# Fitting an antibody to a Ner DNA-binding protein

A phenylalanine with arginines close by marks this site on a Ner winged helix-turn-helix DNA-binding domain-containing protein from Alphaproteobacteria. The binder is an antibody Fv.

Target sequence: MHMGMNSQKTLPTEPHERAVWVLGQLRLRGESYASISRKAGKSRFAARQAMYQPSAELERALADALEMPVHQLFPERFDGKGRRIHQERGAAA

Starting design: VH: EVKLQESGPSLVKPSQTLSLTCSVTGDSIKSNFWSWIRQFPGNRLEYMGFVSYEGNSYYNPSLKSRISITRDTSKNQYYLDLNSVTTEDTAVYYCANGDMDYWGQGTTVTVSS VL: DIELTQSPATLSVTPGNSVSISCRASQSLAEDDNEQDLFWYQQKSHESPRLLIKYASTLESGIPSRFSGSGSGTDFTLSINSVETEDLAVYFCQQFFSGLRTFGGGTKLEIK

Structure prediction before any mutation:
């Protein structure tokens, strides 16, 4: 089982590949993107869409469910000091 | 009941920017995702992208840097801008809500010199 | 990029008979054991698309029960039992398993 700490070589960088990998990890824990969204009080698509565009609340919910730091799950969204970077709106895939 | 209505020019010249507005009633645009879709002659549908309830947008890679989807929450409207159009951008343009169970009626845009 | 391939491109049917339309995805659309992120739309001439089936098999409210959906993973089917003349339309599958929706190429249903 790879829990982020032991799986850095295998963590995909392409957004869709990462989203599929995270879904697999959620399923091993009895969760899904829909269940994470529901627990956060958001629409059923919210947690999955957080894999494609920034969403501070859902990113943290996903990282917590996987028991890993949010900046390790979404390294492109944080600076070298671990602070969320200011993102342009409308990022393309 | 949510209602969406597209508005904008029906004729655009090549190399110009196509700009469309979607007016939403019956829901606040802050509470949902909002999409643009186009349908080419011959019926093919292409999902162009969306703007989220947080105001972030995500675009079809086939449109790359040509597309911008934005919103104005005070007017309950969201917008499509498509730059540098060619005749291949001639299509019916639709707006739709996040679940895509509500669509606008569509607006035909022809790109022609 | 999840590609959806619909077949056939055109169907012709006598009212009262049944038809099936196939949609194949280039990768699995399953979010969990019970949920397939595949949707079916109907589009009549000069109208916008209308949602028929969500999550592969759940009938949208207000849609006649002669419409049904089935399938999982990569292979999905829209079925119309006892076709009626008002079913003349183009039918599209659509996925929302990835970050962007994509549509199948459409199937035109003609009524004889």
């Amino acid at each position: 089982m790879h829990m982020g700490m032991n799986s850095q070589k295998t963590l995909p960088t392409e957004p869709h590949e990462r989203a599929v990998w995270v879904l697999g990890q959620l399923r091993l824990r009895g969760e899904s993107y829909a269940s994470i969204s529901r627990k956060a009080g958001k629409s059923r698509f919210a947690a999955r869409q957080a894999m494609y565009q920034p969403s501070a609340e859902l990113e943290r919910a996903l990282a917590d469910a996987l028991e890993m730091p949010v900046h390790q799950l979404f390294p492109e969204r944080f600076d070298g000091k671990g602070r969320r970077i200011h993102q342009e709106r409308g990022a393309a895939a | 009941e949510v209602k969406l209505q597209e508005s904008g020019p029906s004729l655009v010249k090549p190399s110009q920017t196509l700009s469309l507005t979607c007016s939403v009633t019956g829901d606040s645009i802050k509470s949902n995702f909002w999409s643009w879709i186009r349908q080419f002659p011959g019926n093919r549908l292409e999902y162009m992208g969306f703007v989220s309830y947080e105001g972030n947008s995500y675009y079809n890679p086939s449109l790359k840097s040509r597309i911008s989807i934005t919103r104005d929450t005070s007017k309950n409207q969201y917008y499509l801008d498509l730059n540098s159009v060619t005749t291949e951008d001639t299509a019916v343009y639709y707006c739709a809500n996040g679940d895509m169970d509500y669509w606008g009626q569509g607006t035909t845009v022809t790109v022609s010199s | 990029d999840i590609e959806l391939t619909q077949s056939p491109a055109t169907l012709s049917v006598t009212p009262g008979n049944s038809v099936s339309i196939s949609c194949r995805a280039s990768q699995s659309l399953a979010e969990d054991d019970n949920e397939q992120d595949l949707f079916w739309y109907q589009q009549k001439s000069h109208e916008s698309p209308r949602l028929l089936i969500k999550y592969a098999s759940t009938l949208e409210s207000g849609i006649p029960s002669r419409f049904s959906g089935s399938g999982s993973g990569t292979d999905f089917t829209l079925s119309i039992n006892s076709v009626e003349t008002e079913d003349l339309a183009v039918y599209f599958c659509q996925q929302f398993f990835s970050g962007l929706r994509t549509f199948g190429g459409g199937t035109k249903l003609e009524i004889k």

Binder residues are marked HC (heavy chain) or LC (light chain), and unmarked residues belong to the target. Numbering is sequential along each chain. All structures come from models, and the effects on binding are computed from them, not measured.

## Around target Phe45 and Gln53

What happens with tryptophan in place of HC Phe33, glutamate in place of HC Asp99, arginine in place of LC Asp32 and tyrosine in place of LC Glu35?

This round is predicted to diminish binding greatly, so the start remains the running best. No reliable pose emerges, but tyrosine cannot keep LC Glu35's salt bridge to Arg44, and tryptophan may crowd Gln49.

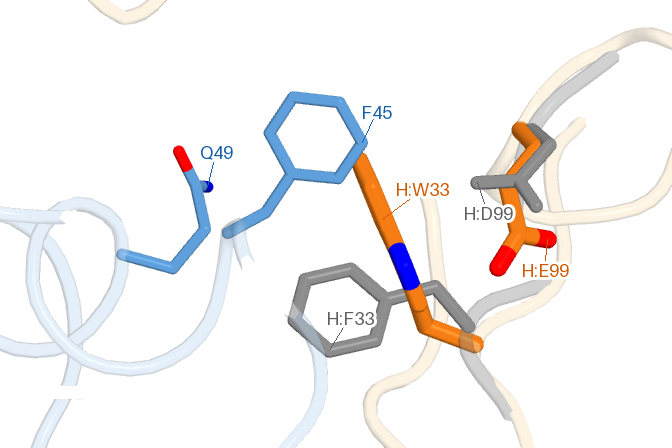
The HC 33 and 99 swaps, overlaid on the earlier pose, with old side chains gray, new ones orange and target Phe45 and Gln49 blue. These views use one predicted model apiece and draw its polar contacts as dashes; the text goes by what most predictions agree on, which may be fewer bonds.

How about threonine in place of HC Phe50, phenylalanine in place of HC Tyr53 and alanine in place of HC Ser57?

These swaps are predicted to boost binding greatly and are carried forward. HC Phe53 rests against Lys42 and Leu58, whereas tyrosine met Ala46, and HC Thr50 gives up packing on Gln49 and Gln53. A ring without a hydroxyl may better suit the nonpolar Leu58.

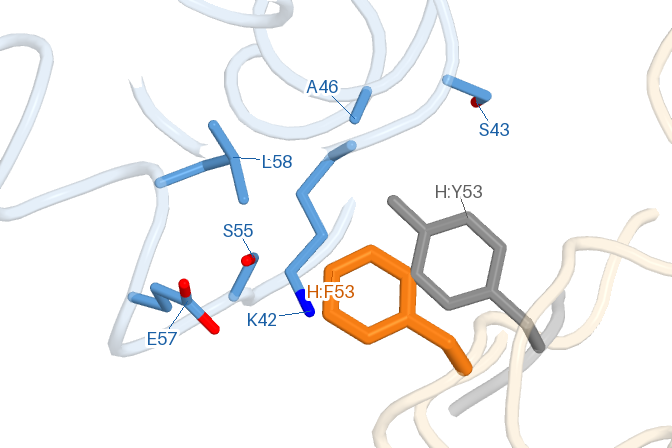
Phenylalanine in place of HC Tyr53, near Lys42, Ala46 and Leu58.

What follows from glycine in place of HC Ser52, aspartate in place of both LC Asn34 and LC Glu35, and glutamine in place of LC Ser98?

The set is predicted to boost binding and becomes the running best. In a shifted pose, LC Asp34 gains a salt bridge to Arg27 and LC Asp35 keeps the one to Arg44, so charge pairing plausibly helps. LC Gln98 packs against Tyr52, replacing a backbone hydrogen bond.

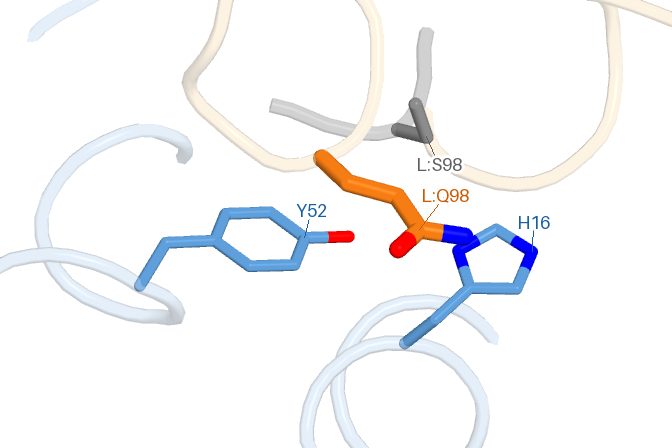
Glutamine in place of LC Ser98, beside His16 and Tyr52.

What about leucine in place of LC Glu31, glutamate in place of LC Asp33 and glycine in place of LC Asp34?

Predicted binding diminishes sharply, and the swaps are dropped. These positions lose a hydrogen bond to His16 and salt bridges to Arg44 and Arg27. Leucine's packing on Leu23 and Arg48 apparently cannot compensate.

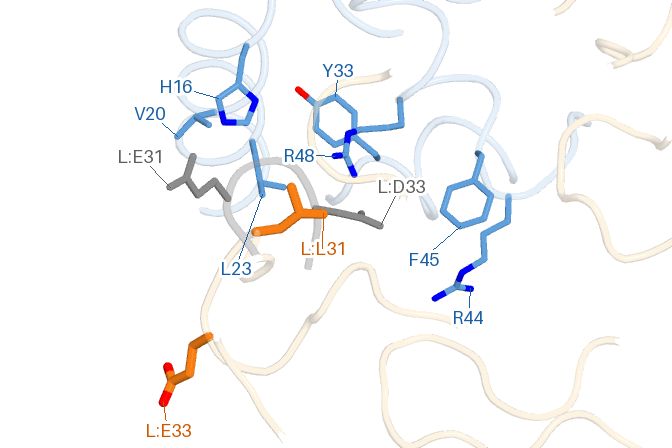
The LC 31 and 33 swaps, near His16, Leu23 and Arg44.

## The second heavy-chain loop and the third light-chain loop

How does the design fare with arginine in place of HC Gly52 and tyrosine in place of LC Phe97?

The pair is predicted to diminish binding greatly and is discarded. Glycine only grazed Gln53, while LC Phe97 lay against His16. Arginine may be too bulky, though there is no dependable pose to check.

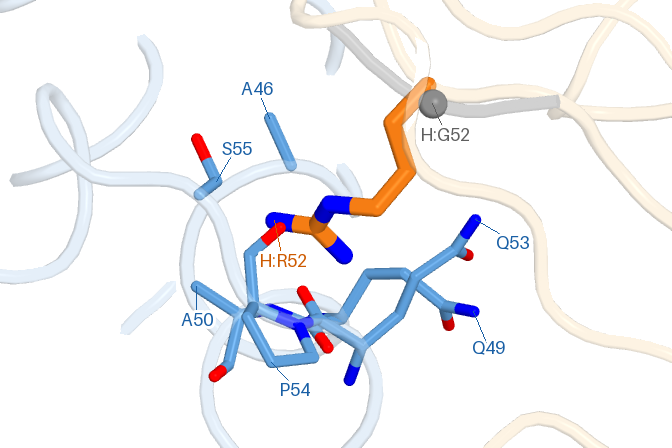
Arginine in place of HC Gly52, overlaid on the earlier pose near Gln49 and Gln53.

And with leucine in place of HC Phe53 and asparagine in place of LC Arg101?

Modelled binding diminishes steeply, so the running best stands. The pose is uncertain, but the ring's packing on Lys42, Ala46 and Leu58 seems a greater loss than the arginine's faint touch on Phe45.

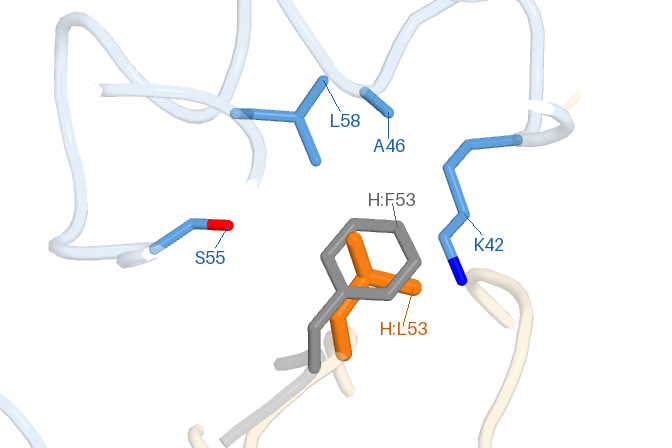
Leucine in place of HC Phe53, near Ala46 and Leu58.

What comes of aspartate in place of HC Phe53, tyrosine in place of LC Asp35 and methionine in place of LC Phe39?

This round is predicted to diminish binding and is not kept. HC Asp53 trades packing for a salt bridge to Lys42 and a hydrogen bond to Ser55, perhaps a poor exchange. LC Tyr35 loses the bridge to Arg44, while methionine still meets Phe45.

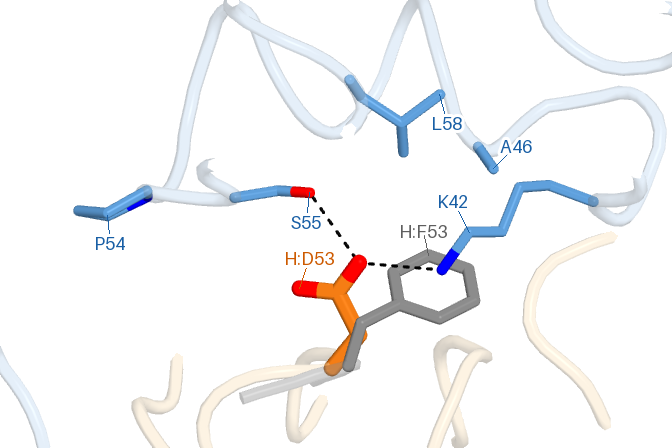
Aspartate in place of HC Phe53, near Lys42 and Ser55.

What about leucine in place of HC Ala57, serine in place of LC Asp35, and tyrosine in place of both LC Phe96 and LC Gln98?

Together they are predicted to diminish binding greatly, and none is retained. LC Tyr98 reaches Ala19, Val20 and Arg48, but the pose shifts and LC 35's salt bridge to Arg44 becomes a hydrogen bond. Broader contact need not mean a better fit.

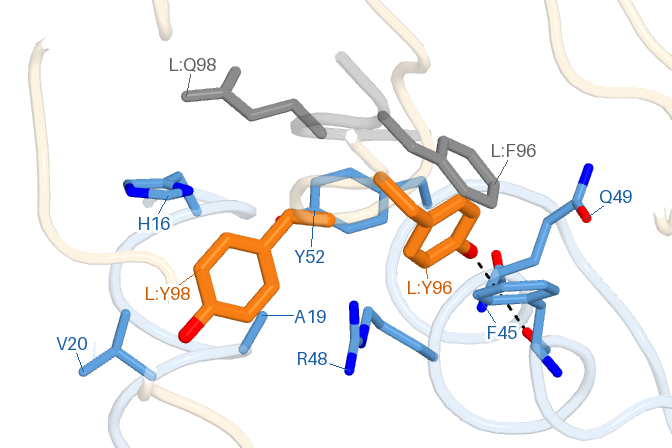
Tyrosines at LC 96 and 98, near His16, Phe45 and Tyr52.

## From target Ser43 to Pro54

What is the effect of aspartate in place of HC Asn32 and alanine in place of LC Arg101?

The pair is predicted to boost binding, giving a new running best. HC Asp32 keeps the hydrogen bond to Ser43, and alanine gives up only a faint contact with Phe45. Both swaps make the binder more negative, which may suit this arginine-rich site.

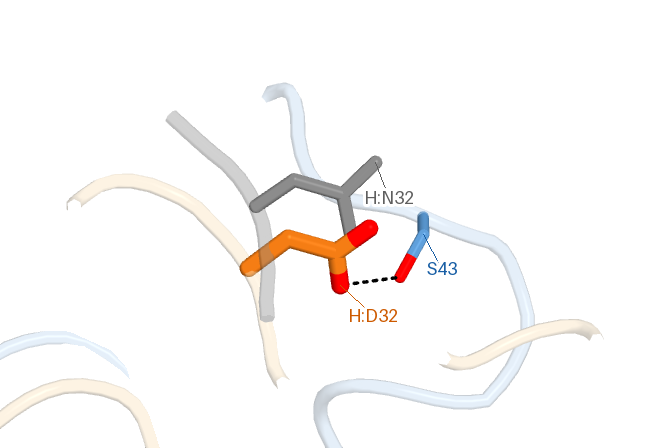
Aspartate in place of HC Asn32, beside Ser43.

How do aspartate in place of HC Tyr58 and alanine in place of HC Asp99 fare?

They are predicted to diminish binding greatly and are set aside. HC 58 loses its packing on Tyr52, and alanine cannot hydrogen-bond to the backbone of Arg44 and Phe45 as HC Asp99 did. Either loss could matter.

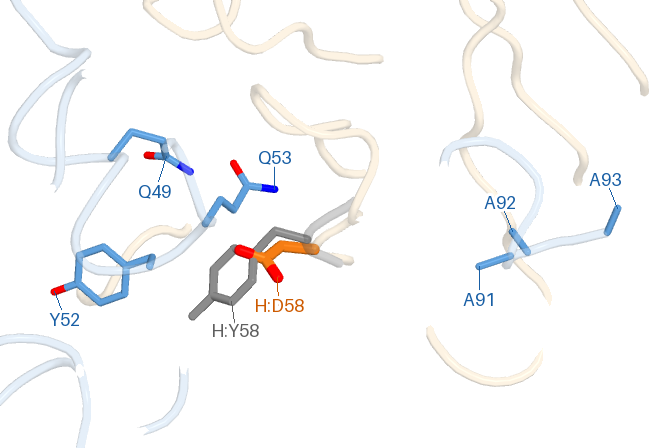
Aspartate in place of HC Tyr58, near Tyr52 and Gln53.

What of tyrosine in place of HC Asn56 and glutamate in place of HC Asp99?

Computed binding diminishes, leaving the running best unchanged. Tyrosine adds contact with Gln87 and Arg89, but glutamate loses the hydrogen bond to Phe45's backbone, perhaps because it is too long.

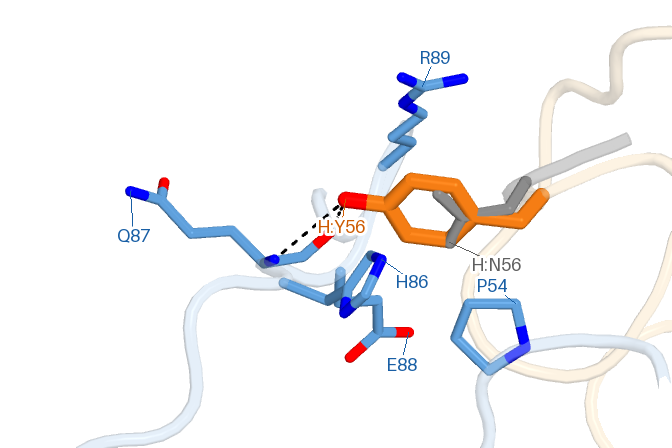
Tyrosine in place of HC Asn56, near Pro54, Gln87 and Arg89.

What happens with histidine in place of HC Glu54 and tyrosine in place of LC Ala30?

This round is predicted to diminish binding greatly and is dropped. No trustworthy pose results. Losing glutamate's salt bridge to Arg84 may contribute, as may crowding where alanine met Val20.

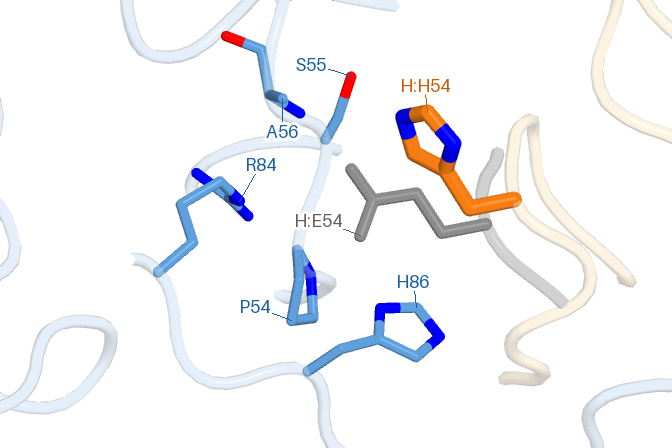
Histidine in place of HC Glu54, near Pro54 and Arg84.

## The light-chain contacts and the patch by target Leu58

How about glutamine in place of LC Asp33 and threonine in place of LC Phe96?

Predicted binding diminishes sharply, so neither stays. In the running best, LC Asp33 hydrogen-bonds with Arg27 and the backbone of Tyr33 and Ala34, whereas glutamine finds no lasting partner. Threonine bonds to Arg48 but gives up the ring's packing on Phe45.

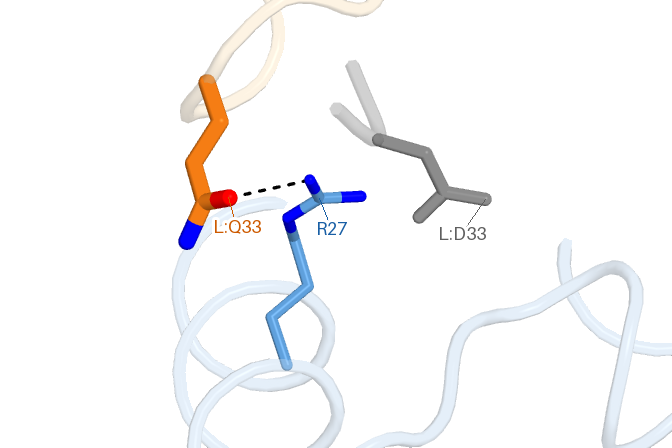
Glutamine in place of LC Asp33, near Arg27, with the old binder overlaid on the new pose.

What follows from asparagine in place of HC Ser31, serine in place of LC Phe96 and glutamate in place of LC Gly99?

The set is predicted to diminish binding greatly and is discarded. The pose is unresolved, but serine removes a ring from beside Phe45, and glutamate may not fit where glycine's backbone bonded to Gln49.

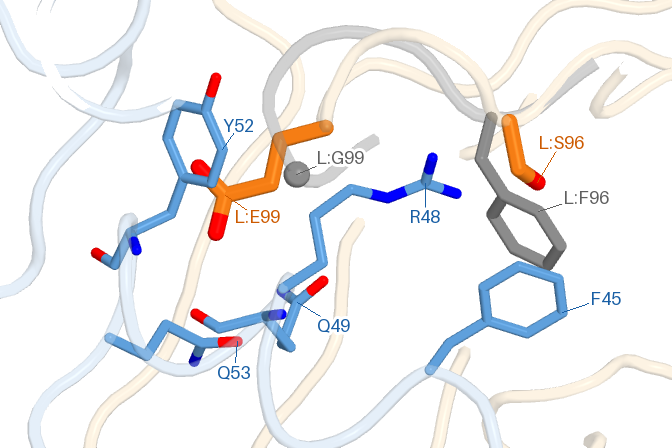
The LC 96 and 99 swaps, overlaid on the earlier pose near Phe45 and Gln49.

What comes of phenylalanine in place of HC Gly52, tyrosine in place of LC Asp34 and tryptophan in place of LC Phe39?

Modelled binding diminishes steeply, and the running best holds. All the rings add packing, HC Phe52 against Gln49, Ala50 and Gln53 through Ser55. Yet the pose shifts and neighbouring HC residues lose contacts there, which suggests crowding.

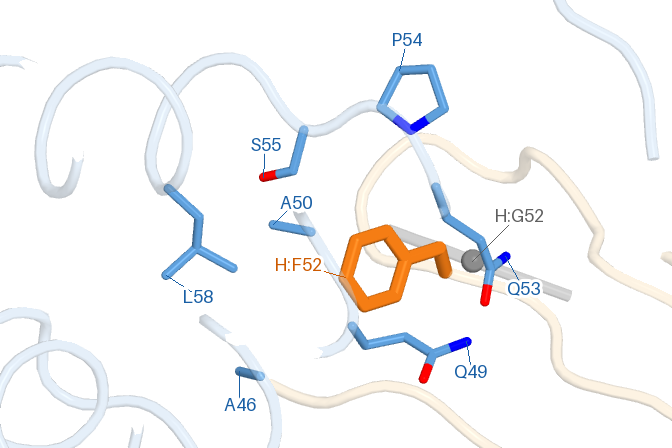
Phenylalanine in place of HC Gly52, near Gln49, Gln53 and Ser55.

And of threonine in place of HC Gly52, phenylalanine in place of HC Tyr58, asparagine in place of LC Asp35 and tyrosine in place of LC Phe96?

These swaps are predicted to diminish binding greatly and are not kept. Without a credible pose, contacts cannot explain the result, though added bulk at HC 52 is again a suspect.

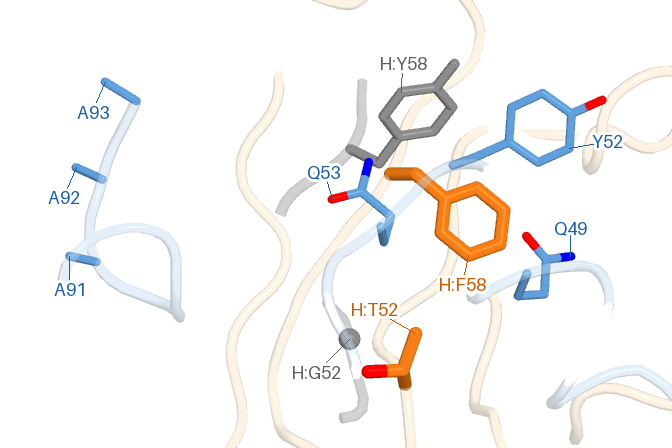
The HC 52 and 58 swaps, near Tyr52 and Gln53.

What about asparagine in place of HC Asp32, tyrosine in place of HC Phe53, glutamate in place of LC Asp33 and serine in place of LC Gly99?

Computed binding diminishes greatly, so the set is dropped. HC 32 loses its hydrogen bond to Ser43, HC 53 its packing on Gln49, and LC 33 its hold on Tyr33 and Ala34. Serine's new bond to Arg48 seems insufficient.

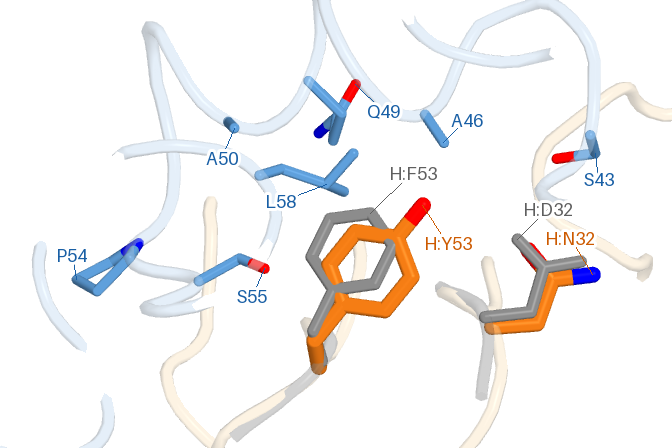
The HC 32 and 53 swaps, near Ser43, Ala46 and Leu58.

How does a round fare with tyrosine in place of HC Phe53, threonine in place of HC Ala57, aspartate in place of LC Glu31 and serine in place of LC Asp32?

It is predicted to diminish binding greatly and is set aside. Tyrosine gains hydrogen bonds to Ser43, but the shorter LC Asp31 leaves His16, Arg48 and Tyr52 for Ser32 through Ala34. Serine also forfeits a salt bridge to Arg48.

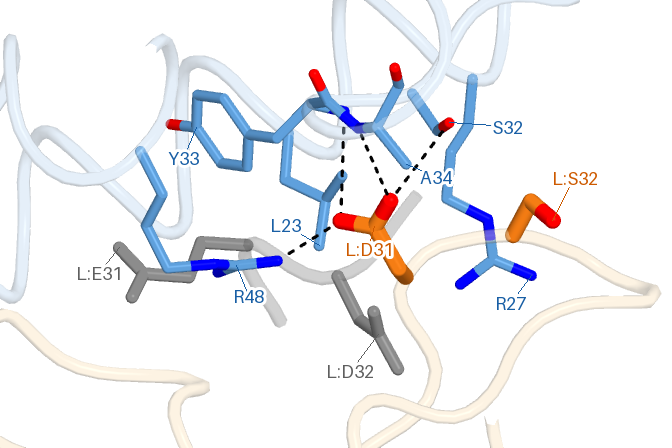
The LC 31 and 32 swaps, near Ser32, Tyr33 and Arg48, with the old binder overlaid on the new pose.

## The whole interface

The overall best combines the swaps of the second, third and ninth rounds, which together are predicted to boost binding greatly over the start.

Final design: VH: EVKLQESGPSLVKPSQTLSLTCSVTGDSIKSDFWSWIRQFPGNRLEYMGTVGFEGNAYYNPSLKSRISITRDTSKNQYYLDLNSVTTEDTAVYYCANGDMDYWGQGTTVTVSS VL: DIELTQSPATLSVTPGNSVSISCRASQSLAEDDDDQDLFWYQQKSHESPRLLIKYASTLESGIPSRFSGSGSGTDFTLSINSVETEDLAVYFCQQFFQGLATFGGGTKLEIK

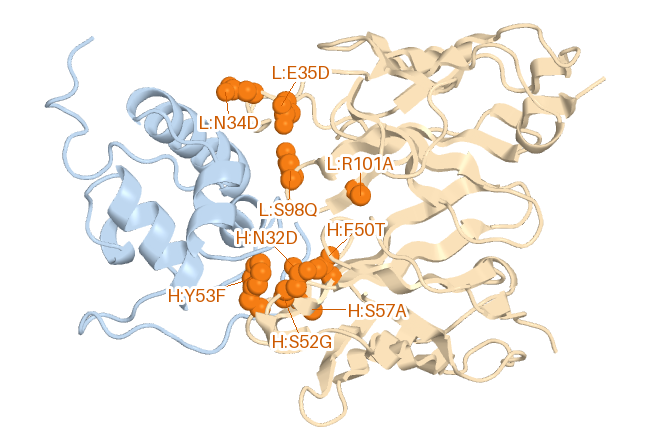
The final complex, with the target pale blue, the binder pale orange and changed side chains as orange spheres.

Every round combines swaps, so each position's role is an inference. The predictions favor aromatic rings around target Phe45, supplied by HC Phe33, LC Phe39, LC Tyr55 and LC Phe96. They also favor phenylalanine at HC 53 against Ala46 and Leu58, and tyrosine at HC 58 against Tyr52.

Acids appear to need the proper place and length: aspartate at HC 32 and HC 99 for Ser43 through Phe45, glutamate at HC 54 for Arg84, and LC Glu31, LC Asp32 and LC Asp33 for the surface around His16, Arg27 and Arg48. The predictions favor keeping glycine at HC 52 and LC 99, and they weigh against replacing the packing rings with polar side chains or resizing or neutralizing those acids.